Editing a minibinder against a Rap1a/Tai family immunity protein

The target, a Rap1a/Tai family immunity protein from Methylobacterium oxalidis: MRRPLVWAVPLLLVSSVHVEAMSGNELHELCKAPSTSQRYALGLRYTLGEMSAADASGSARRSYCRAYGMKVEQAHRTVCRWLKLNPRHRHEAAGPLVGSALREIWPCAKQL

The starting design, an 81-residue minibinder: SRERARALLSSFEDLVRAMPDEPELASSRAELERAVEAGDPERLIGIMRLAVLALDDDSTDEQDEAYERFRRAYKAFLDAQ

The predicted pose of the binder on its target:
Amino acid sequence: MRRPLVWAVPLLLVSSVHVEAMSGNELHELCKAPSTSQRYALGLRYTLGEMSAADASGSARRSYCRAYGMKVEQAHRTVCRWLKLNPRHRHEAAGPLVGSALREIWPCAKQL
Amino acid sequence: SRERARALLSSFEDLVRAMPDEPELASSRAELERAVEAGDPERLIGIMRLAVLALDDDSTDEQDEAYERFRRAYKAFLDAQ
Repeated sequence: MRRPLVWAVPLLLVSSVHVEAMSGNELHELCKAPSTSQRYALGLRYTLGEMSAADASGSARRSYCRAYGMKVEQAHRTVCRWLKLNPRHRHEAAGPLVGSALREIWPCAKQL
Repeated sequence: SRERARALLSSFEDLVRAMPDEPELASSRAELERAVEAGDPERLIGIMRLAVLALDDDSTDEQDEAYERFRRAYKAFLDAQ
């Protein structure tokens, strides 16, 4: 009477499933999809998520500041253009790049 | 500084020239001149938003370069205020 514990092996494979941080290259590829596509919408939701996180954190880096009438579509087009024009940064994580792009157009009031 | 103000206005003229199909951008020159003279950051931000919205995903390299020169002059002007 012996029982091989073969069923315990599959649990080790589950640990390899995790979410990787999006790179600027990946976000740039989403930016290039047609604006009516699901891939473009994914990139737009990523930008929205980063904007929401920045609002909640009150960023100490004085990143960007939302102005009256700032819309997520305007913000996302700014991010997409910045990625197009800054290929040397695309290998970096996309989250900080969203902040960098938005700061160039929407600086905080104290910086003005 | 007058040098940074001149660079900003000059780069805006280059951008308008690169974007002949954007009459709203061209019509903003007088407002840009007033905003620069007054040092009014809210008006400058508004004009910068027009420039961002005027360019789309299929902009030419010439348009992208003109936009980048204007953006850099914009940033330099704001940093000096």

The site on the target comprises Gln74, Arg77, Thr78, Arg81, Trp82, Lys84, Leu85, Glu104 and Ile105 in helices, and Ala67, Asn86, Trp106, Pro107 and Leu112 in loops. All structures and binding effects here are computed, not measured. Each variant edits the binder and is compared with the baseline, the best design so far. The first baseline is the starting design, which the model cannot place reliably on the target.

1. Problem: What does Leu55Arg do in a binder loop, where the leucine has no reliable contacts yet? Solution: The predicted effect is negative, and the placement stays uncertain. Added positive charge may suit this arginine-rich site poorly.

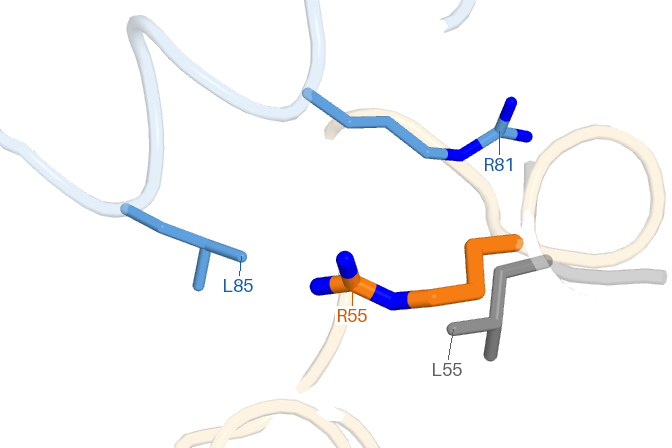
Leu55Arg near target Arg81 and Leu85, with the old side chain in gray, the new one in orange and target residues in blue. In every panel, a dashed line is a polar contact in that particular model; the discussion ignores those that don't recur across predictions.

2. Problem: How does Tyr67Arg fare in binder helix 4, where the tyrosine's partners are still undefined? Solution: This variant is a poorer predicted binder. It trades an aromatic ring for a flexible cation, but without a settled pose, contacts cannot explain the loss.

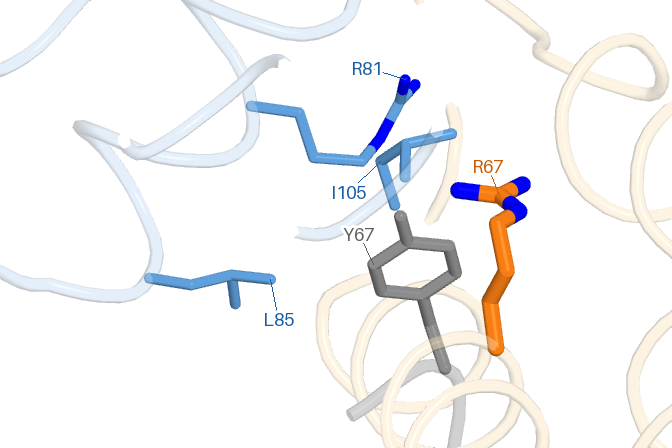
Tyr67Arg with target Arg81, Leu85 and Ile105.

3. Problem: What about Leu55Lys, at the same unplaced loop leucine? Solution: The edit is expected to reduce affinity, and no dependable pose emerges. Lysine and arginine both fare worse than leucine, suggesting that positive charge is unwelcome here.

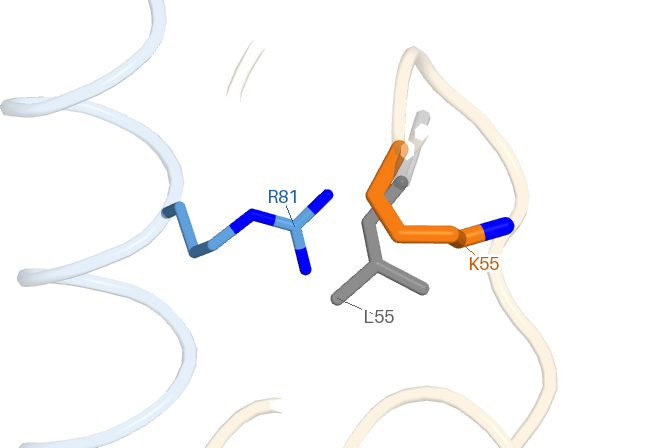
Leu55Lys beside target Arg81.

4. Problem: Binder Tyr74, in helix 4, has no established partner. What follows from Tyr74Gln? Solution: Predicted binding is essentially unchanged. The glutamine makes no lasting contact with the target, which may be why. The starting design remains the baseline.

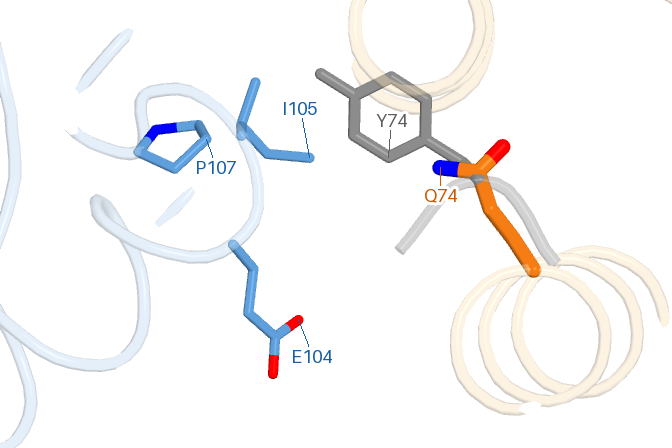
Binder edit Tyr74Gln with target Glu104, Ile105 and Pro107.

5. Problem: What happens when Val52Leu in helix 3 is paired with Leu55Tyr, neither old residue having defined contacts? Solution: The predicted effect is neutral. Leu52 rests against target Thr78 and Arg81, and Tyr55 against target Arg81, yet these contacts bring no net gain. Neither edit is kept.

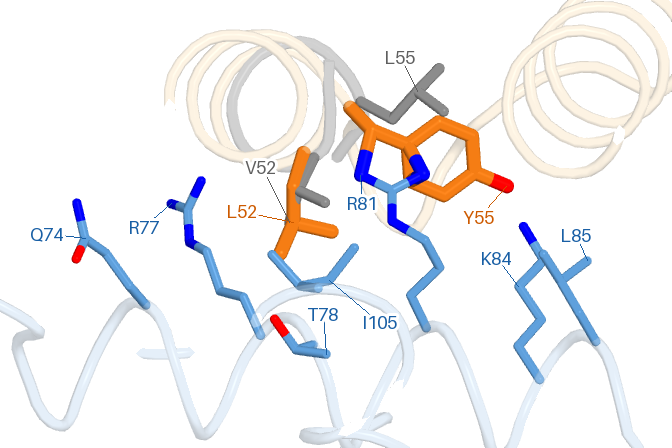
Val52Leu and Leu55Tyr with target residues including Thr78 and Arg81.

6. Problem: Glu68Asp shortens an acidic side chain in helix 4 that has no assigned contacts. Does it matter? Solution: The edit is expected to enhance affinity and enters the baseline. The binder now has a defined pose, with Asp68 against target Leu85. The charge is the same, so the shorter reach may simply fit better.

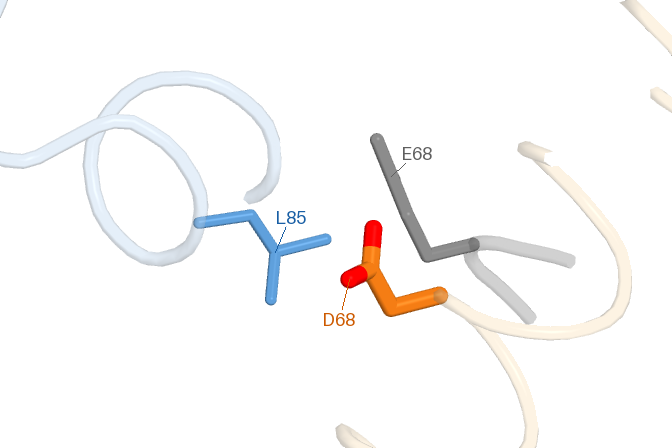
Glu68Asp beside target Leu85.

7. Problem: Binder Ile45, in helix 3, touches target Pro107 and Leu112, while the backbone of loop residue Asp56 hydrogen-bonds to target Arg81. What do Ile45Val and Asp56Pro do together? Solution: The variant is a better predicted binder, and both edits carry forward. Val45 meets target Ile105 and Pro107, Pro56 keeps the backbone bond, and binder Asp57 gains a salt bridge to target Arg77. Proline may stiffen the loop in a useful shape, though this variant cannot separate the edits.

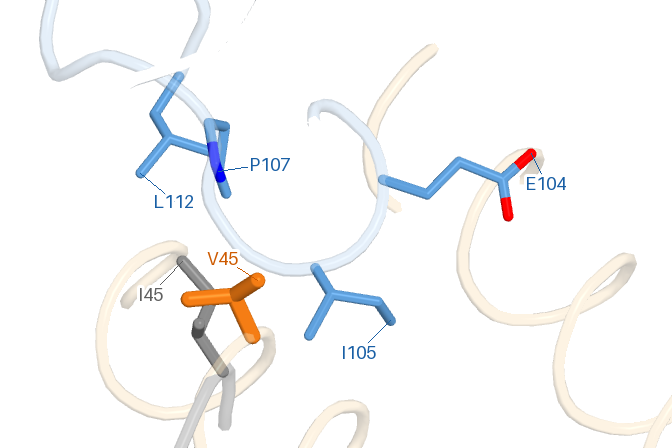
Ile45Val with target Glu104, Ile105, Pro107 and Leu112.

8. Problem: Binder Val45 contacts target Ile105 and Pro107, and Leu55 lies against target Arg81 while its backbone bonds to target Arg77. How do Val45Leu and Leu55Ala fare? Solution: Their predicted effect is negative. Leu45 keeps the same partners, but Ala55 retains only the backbone bond. Binder Val52 gains a backbone bond to target Arg81, while Pro56 and Ser59 lose their bonds to it and Pro41 leaves target Leu112. Thinner packing around that arginine is a plausible cause, but either edit could be responsible.

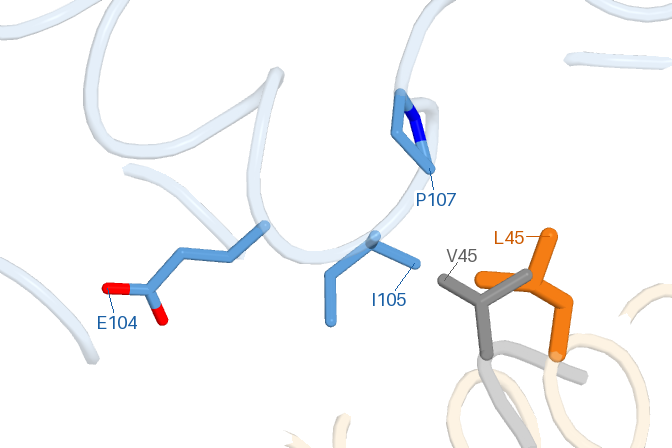
Val45Leu with target Glu104, Ile105 and Pro107.

9. Problem: Binder Asp64, in helix 4, forms salt bridges with target Arg81 and Lys84 and also leans on the lysine. What is the effect of Asp64Ala? Solution: It is expected to reduce affinity sharply. The model can no longer place the binder with confidence. Alanine cannot pair with either cation, so the carboxylate probably anchors this helix.

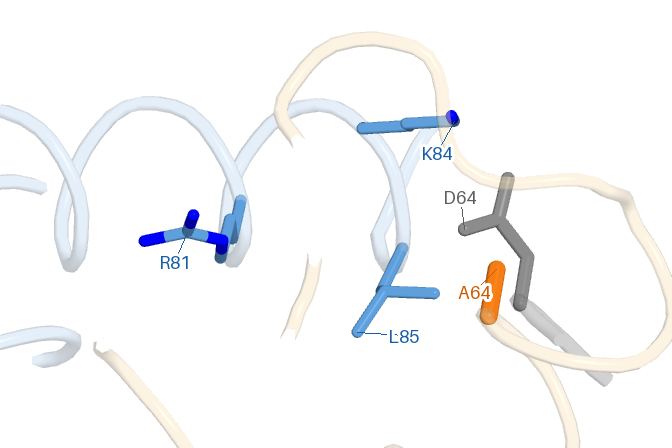
Asp64Ala with target Arg81, Lys84 and Leu85.

10. Problem: What does Met48Phe do in helix 3, where the methionine touches target Ile105? Solution: Predicted affinity holds about level, and the baseline stands. Phe48 reaches target Glu104 as well as Ile105, but binder Val45 loses target Ile105 and Asp64 stops packing against target Lys84. Gains and losses may cancel.

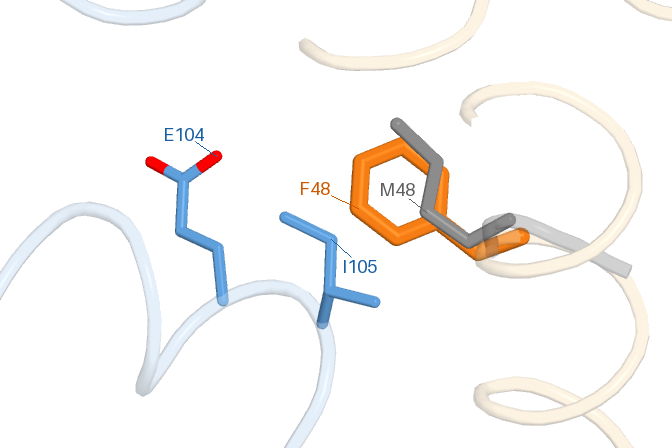
Met48Phe with target Glu104 and Ile105.

11. Problem: Binder Pro56 bonds to target Arg81 through its backbone. How does Pro56Glu compare? Solution: The predicted effect is negligible, so proline stays. Glu56 keeps the bond, which needs no particular side chain, and adds no salt bridge.

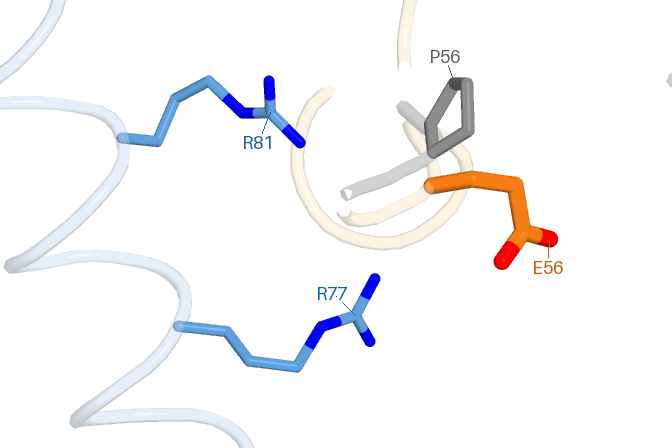
Pro56Glu near target Arg77 and Arg81.

12. Problem: Binder Tyr67 now lies against target Arg81 and Leu85. What comes of Tyr67Ile? Solution: This is a much poorer predicted binder, and its pose becomes unreliable. A flat ring can cover both an arginine and a leucine, which branched isoleucine probably cannot. The earlier arginine also lacks such a ring.

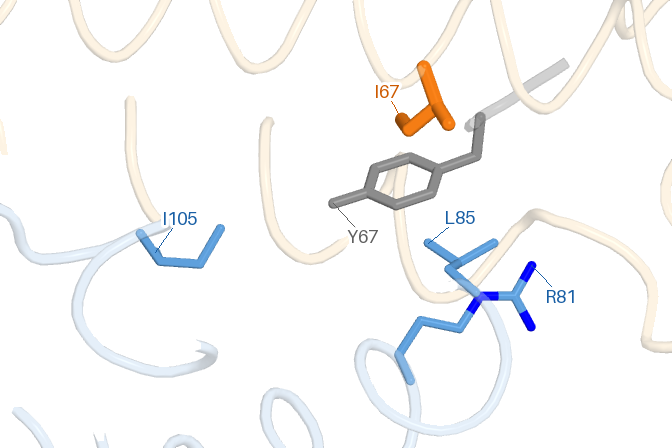
Tyr67Ile with target Arg81, Leu85 and Ile105.

13. Problem: What does Pro56Lys do at the proline whose backbone bonds to target Arg81? Solution: The predicted effect is negative. The bond survives, so contacts do not account for the decline. Repulsion from nearby target arginines is one possibility.

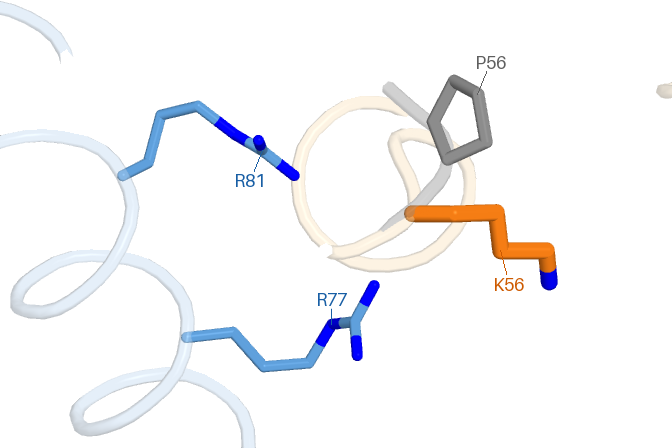
Pro56Lys near target Arg77 and Arg81.

14. Problem: Pro56Asp restores the starting residue at that same backbone contact with target Arg81. What results? Solution: The edit is expected to reduce affinity greatly. The bond persists, but the binder shifts. Its Val45 loses target Ile105 and Pro107, and its Arg49 loses a hydrogen bond to the target Ile105 backbone. Binder Tyr74 now bonds to that backbone, and Val52 touches target Arg77. Since glutamate is tolerated, charge alone is no explanation; aspartate may favor a different loop shape. This reversal suggests that proline contributes to the gain in variant 7.

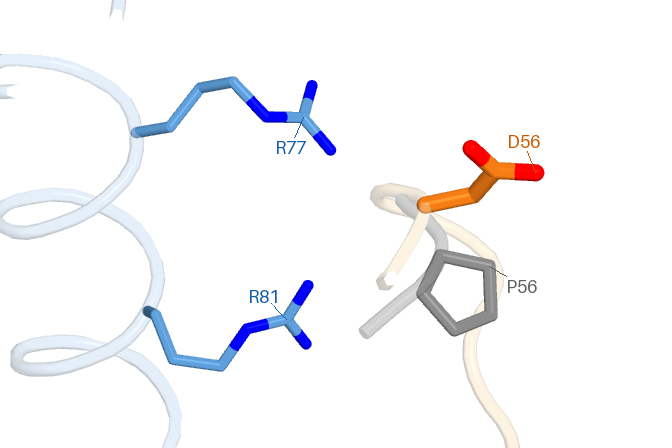
Pro56Asp near target Arg77 and Arg81.

15. Problem: Binder Asp64 pairs with target Arg81 and Lys84, and Tyr67 covers target Arg81 and Leu85. What do Asp64Thr and Tyr67Phe do together? Solution: The predicted effect is strongly negative, leaving no trustworthy pose. Losing the carboxylate could suffice, as with alanine, so the value of the tyrosine's hydroxyl remains unknown.

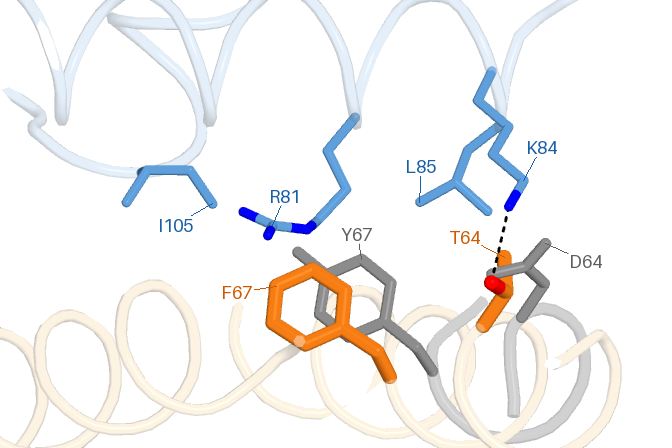
Asp64Thr and Tyr67Phe with target Arg81, Lys84, Leu85 and Ile105.

16. Problem: Binder Val52 sits against target Arg81 and Ile105. How does Val52Asn fare? Solution: It yields a better predicted binder and the new baseline. Asn52 hydrogen-bonds to target Thr78, bonds through its backbone to target Arg81, and still touches target Ile105. Binder Val45 swaps target Ile105 for Leu112, while Ser59 and Asp64 lose their polar links to target Arg81. A compact amide probably satisfies the threonine's hydroxyl without crowding it.

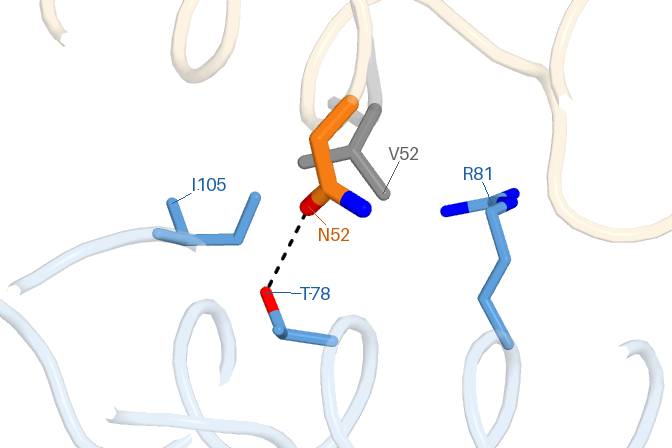
Val52Asn with target Thr78, Arg81 and Ile105.

17. Problem: Binder Pro41, in helix 3, touches target Leu112, and Leu55 holds target Arg81 through packing and a backbone bond. What do Pro41Lys and Leu55Val do? Solution: The pair is expected to enhance affinity, and both edits join the baseline. Lys41 and Val55 keep their predecessors' contacts, so the interface offers no clear explanation, and neither edit can be credited alone.

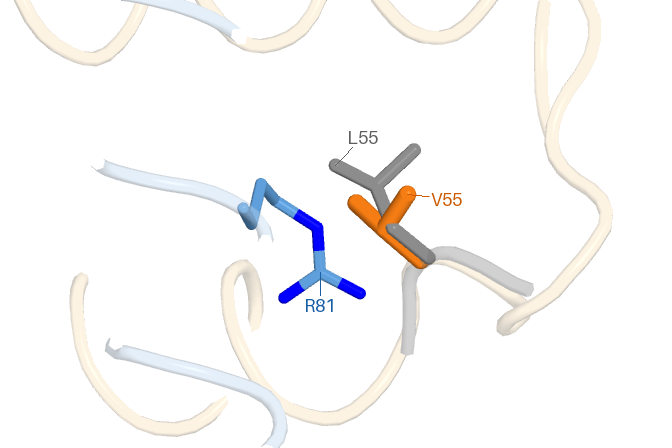
Leu55Val beside target Arg81.

18. Problem: Binder Asn52 bonds to target Thr78 and Arg81 and touches target Ile105. What is the effect of Asn52Tyr? Solution: The variant is a far poorer predicted binder. Tyr52 contacts target Arg77, Thr78, Arg81 and Ile105, hydrogen-bonding to Thr78 and to the backbone of both Arg77 and Thr78, but its own backbone bond to target Arg81 is gone. Binder Asp64 regains its salt bridge to target Arg81, and Arg71 takes over from Lys75 in packing against target Glu104. Despite its many contacts, the ring may be too bulky here.

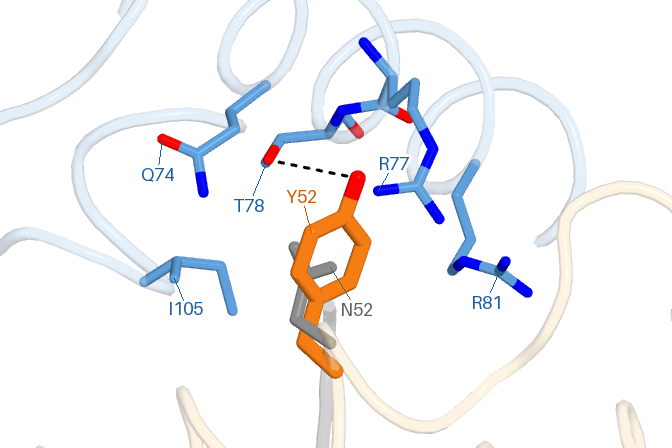
Asn52Tyr with target Gln74, Arg77, Thr78, Arg81 and Ile105.

19. Problem: Binder Ser59, in the loop, now has no persistent target partner. What does Ser59Ala change? Solution: The predicted effect is neutral, and the edit is not kept. Ala59 only grazes target Lys84, and binder Val55 adds a backbone bond to target Arg77. The serine's hydroxyl appears dispensable in this baseline.

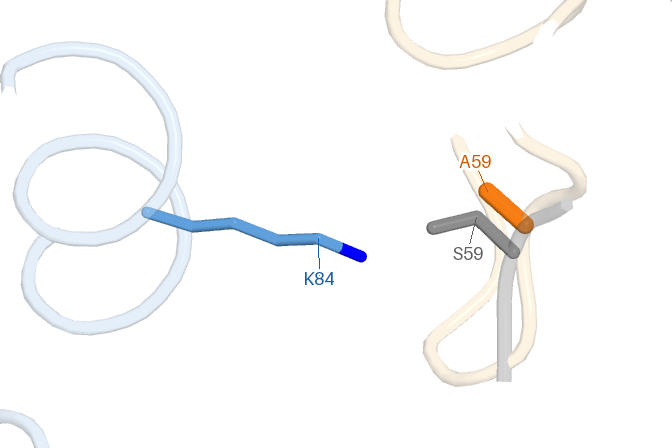
Ser59Ala beside target Lys84.

The best design overall is variant 17, which carries Pro41Lys, Ile45Val, Val52Asn, Leu55Val, Asp56Pro and Glu68Asp. It is a far better predicted binder than the start, with a confidently modelled interface.

Its sequence: SRERARALLSSFEDLVRAMPDEPELASSRAELERAVEAGDKERLVGIMRLANLAVPDDSTDEQDEAYDRFRRAYKAFLDAQ

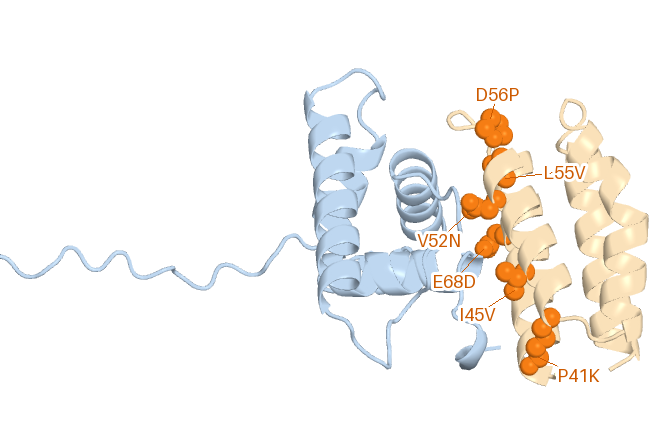
The whole final complex, with the target in pale blue, the binder in pale orange and side chains that differ from the start as orange spheres.

What does this target want from a binder? Along binder helix 3, the predictions favor nonpolar packing: Val45 against target Pro107 and Leu112, helped by Lys41 on Leu112, and Met48 against target Ile105. Binder Arg49 bonds to the target Ile105 backbone and touches Trp106, while Leu53 meets target Gln74. Binder position 52 does best with a compact hydrogen-bonding residue, asparagine, facing target Thr78.

In the binder loop, they favor a modest hydrophobic residue at 55 against target Arg81, proline or glutamate at 56, and Asp57 paired with target Arg77. On binder helix 4, they favor a carboxylate at 64 for target Lys84, tyrosine at 67 over target Arg81 and Leu85, and the short Asp68. Binder Arg71 and Lys75 form salt bridges with target Glu104, although neither is tested by an edit.

The predictions argue against positive charge at binder positions 55 and 56, aspartate at 56, tyrosine at 52, and removing either the acid at 64 or the ring at 67.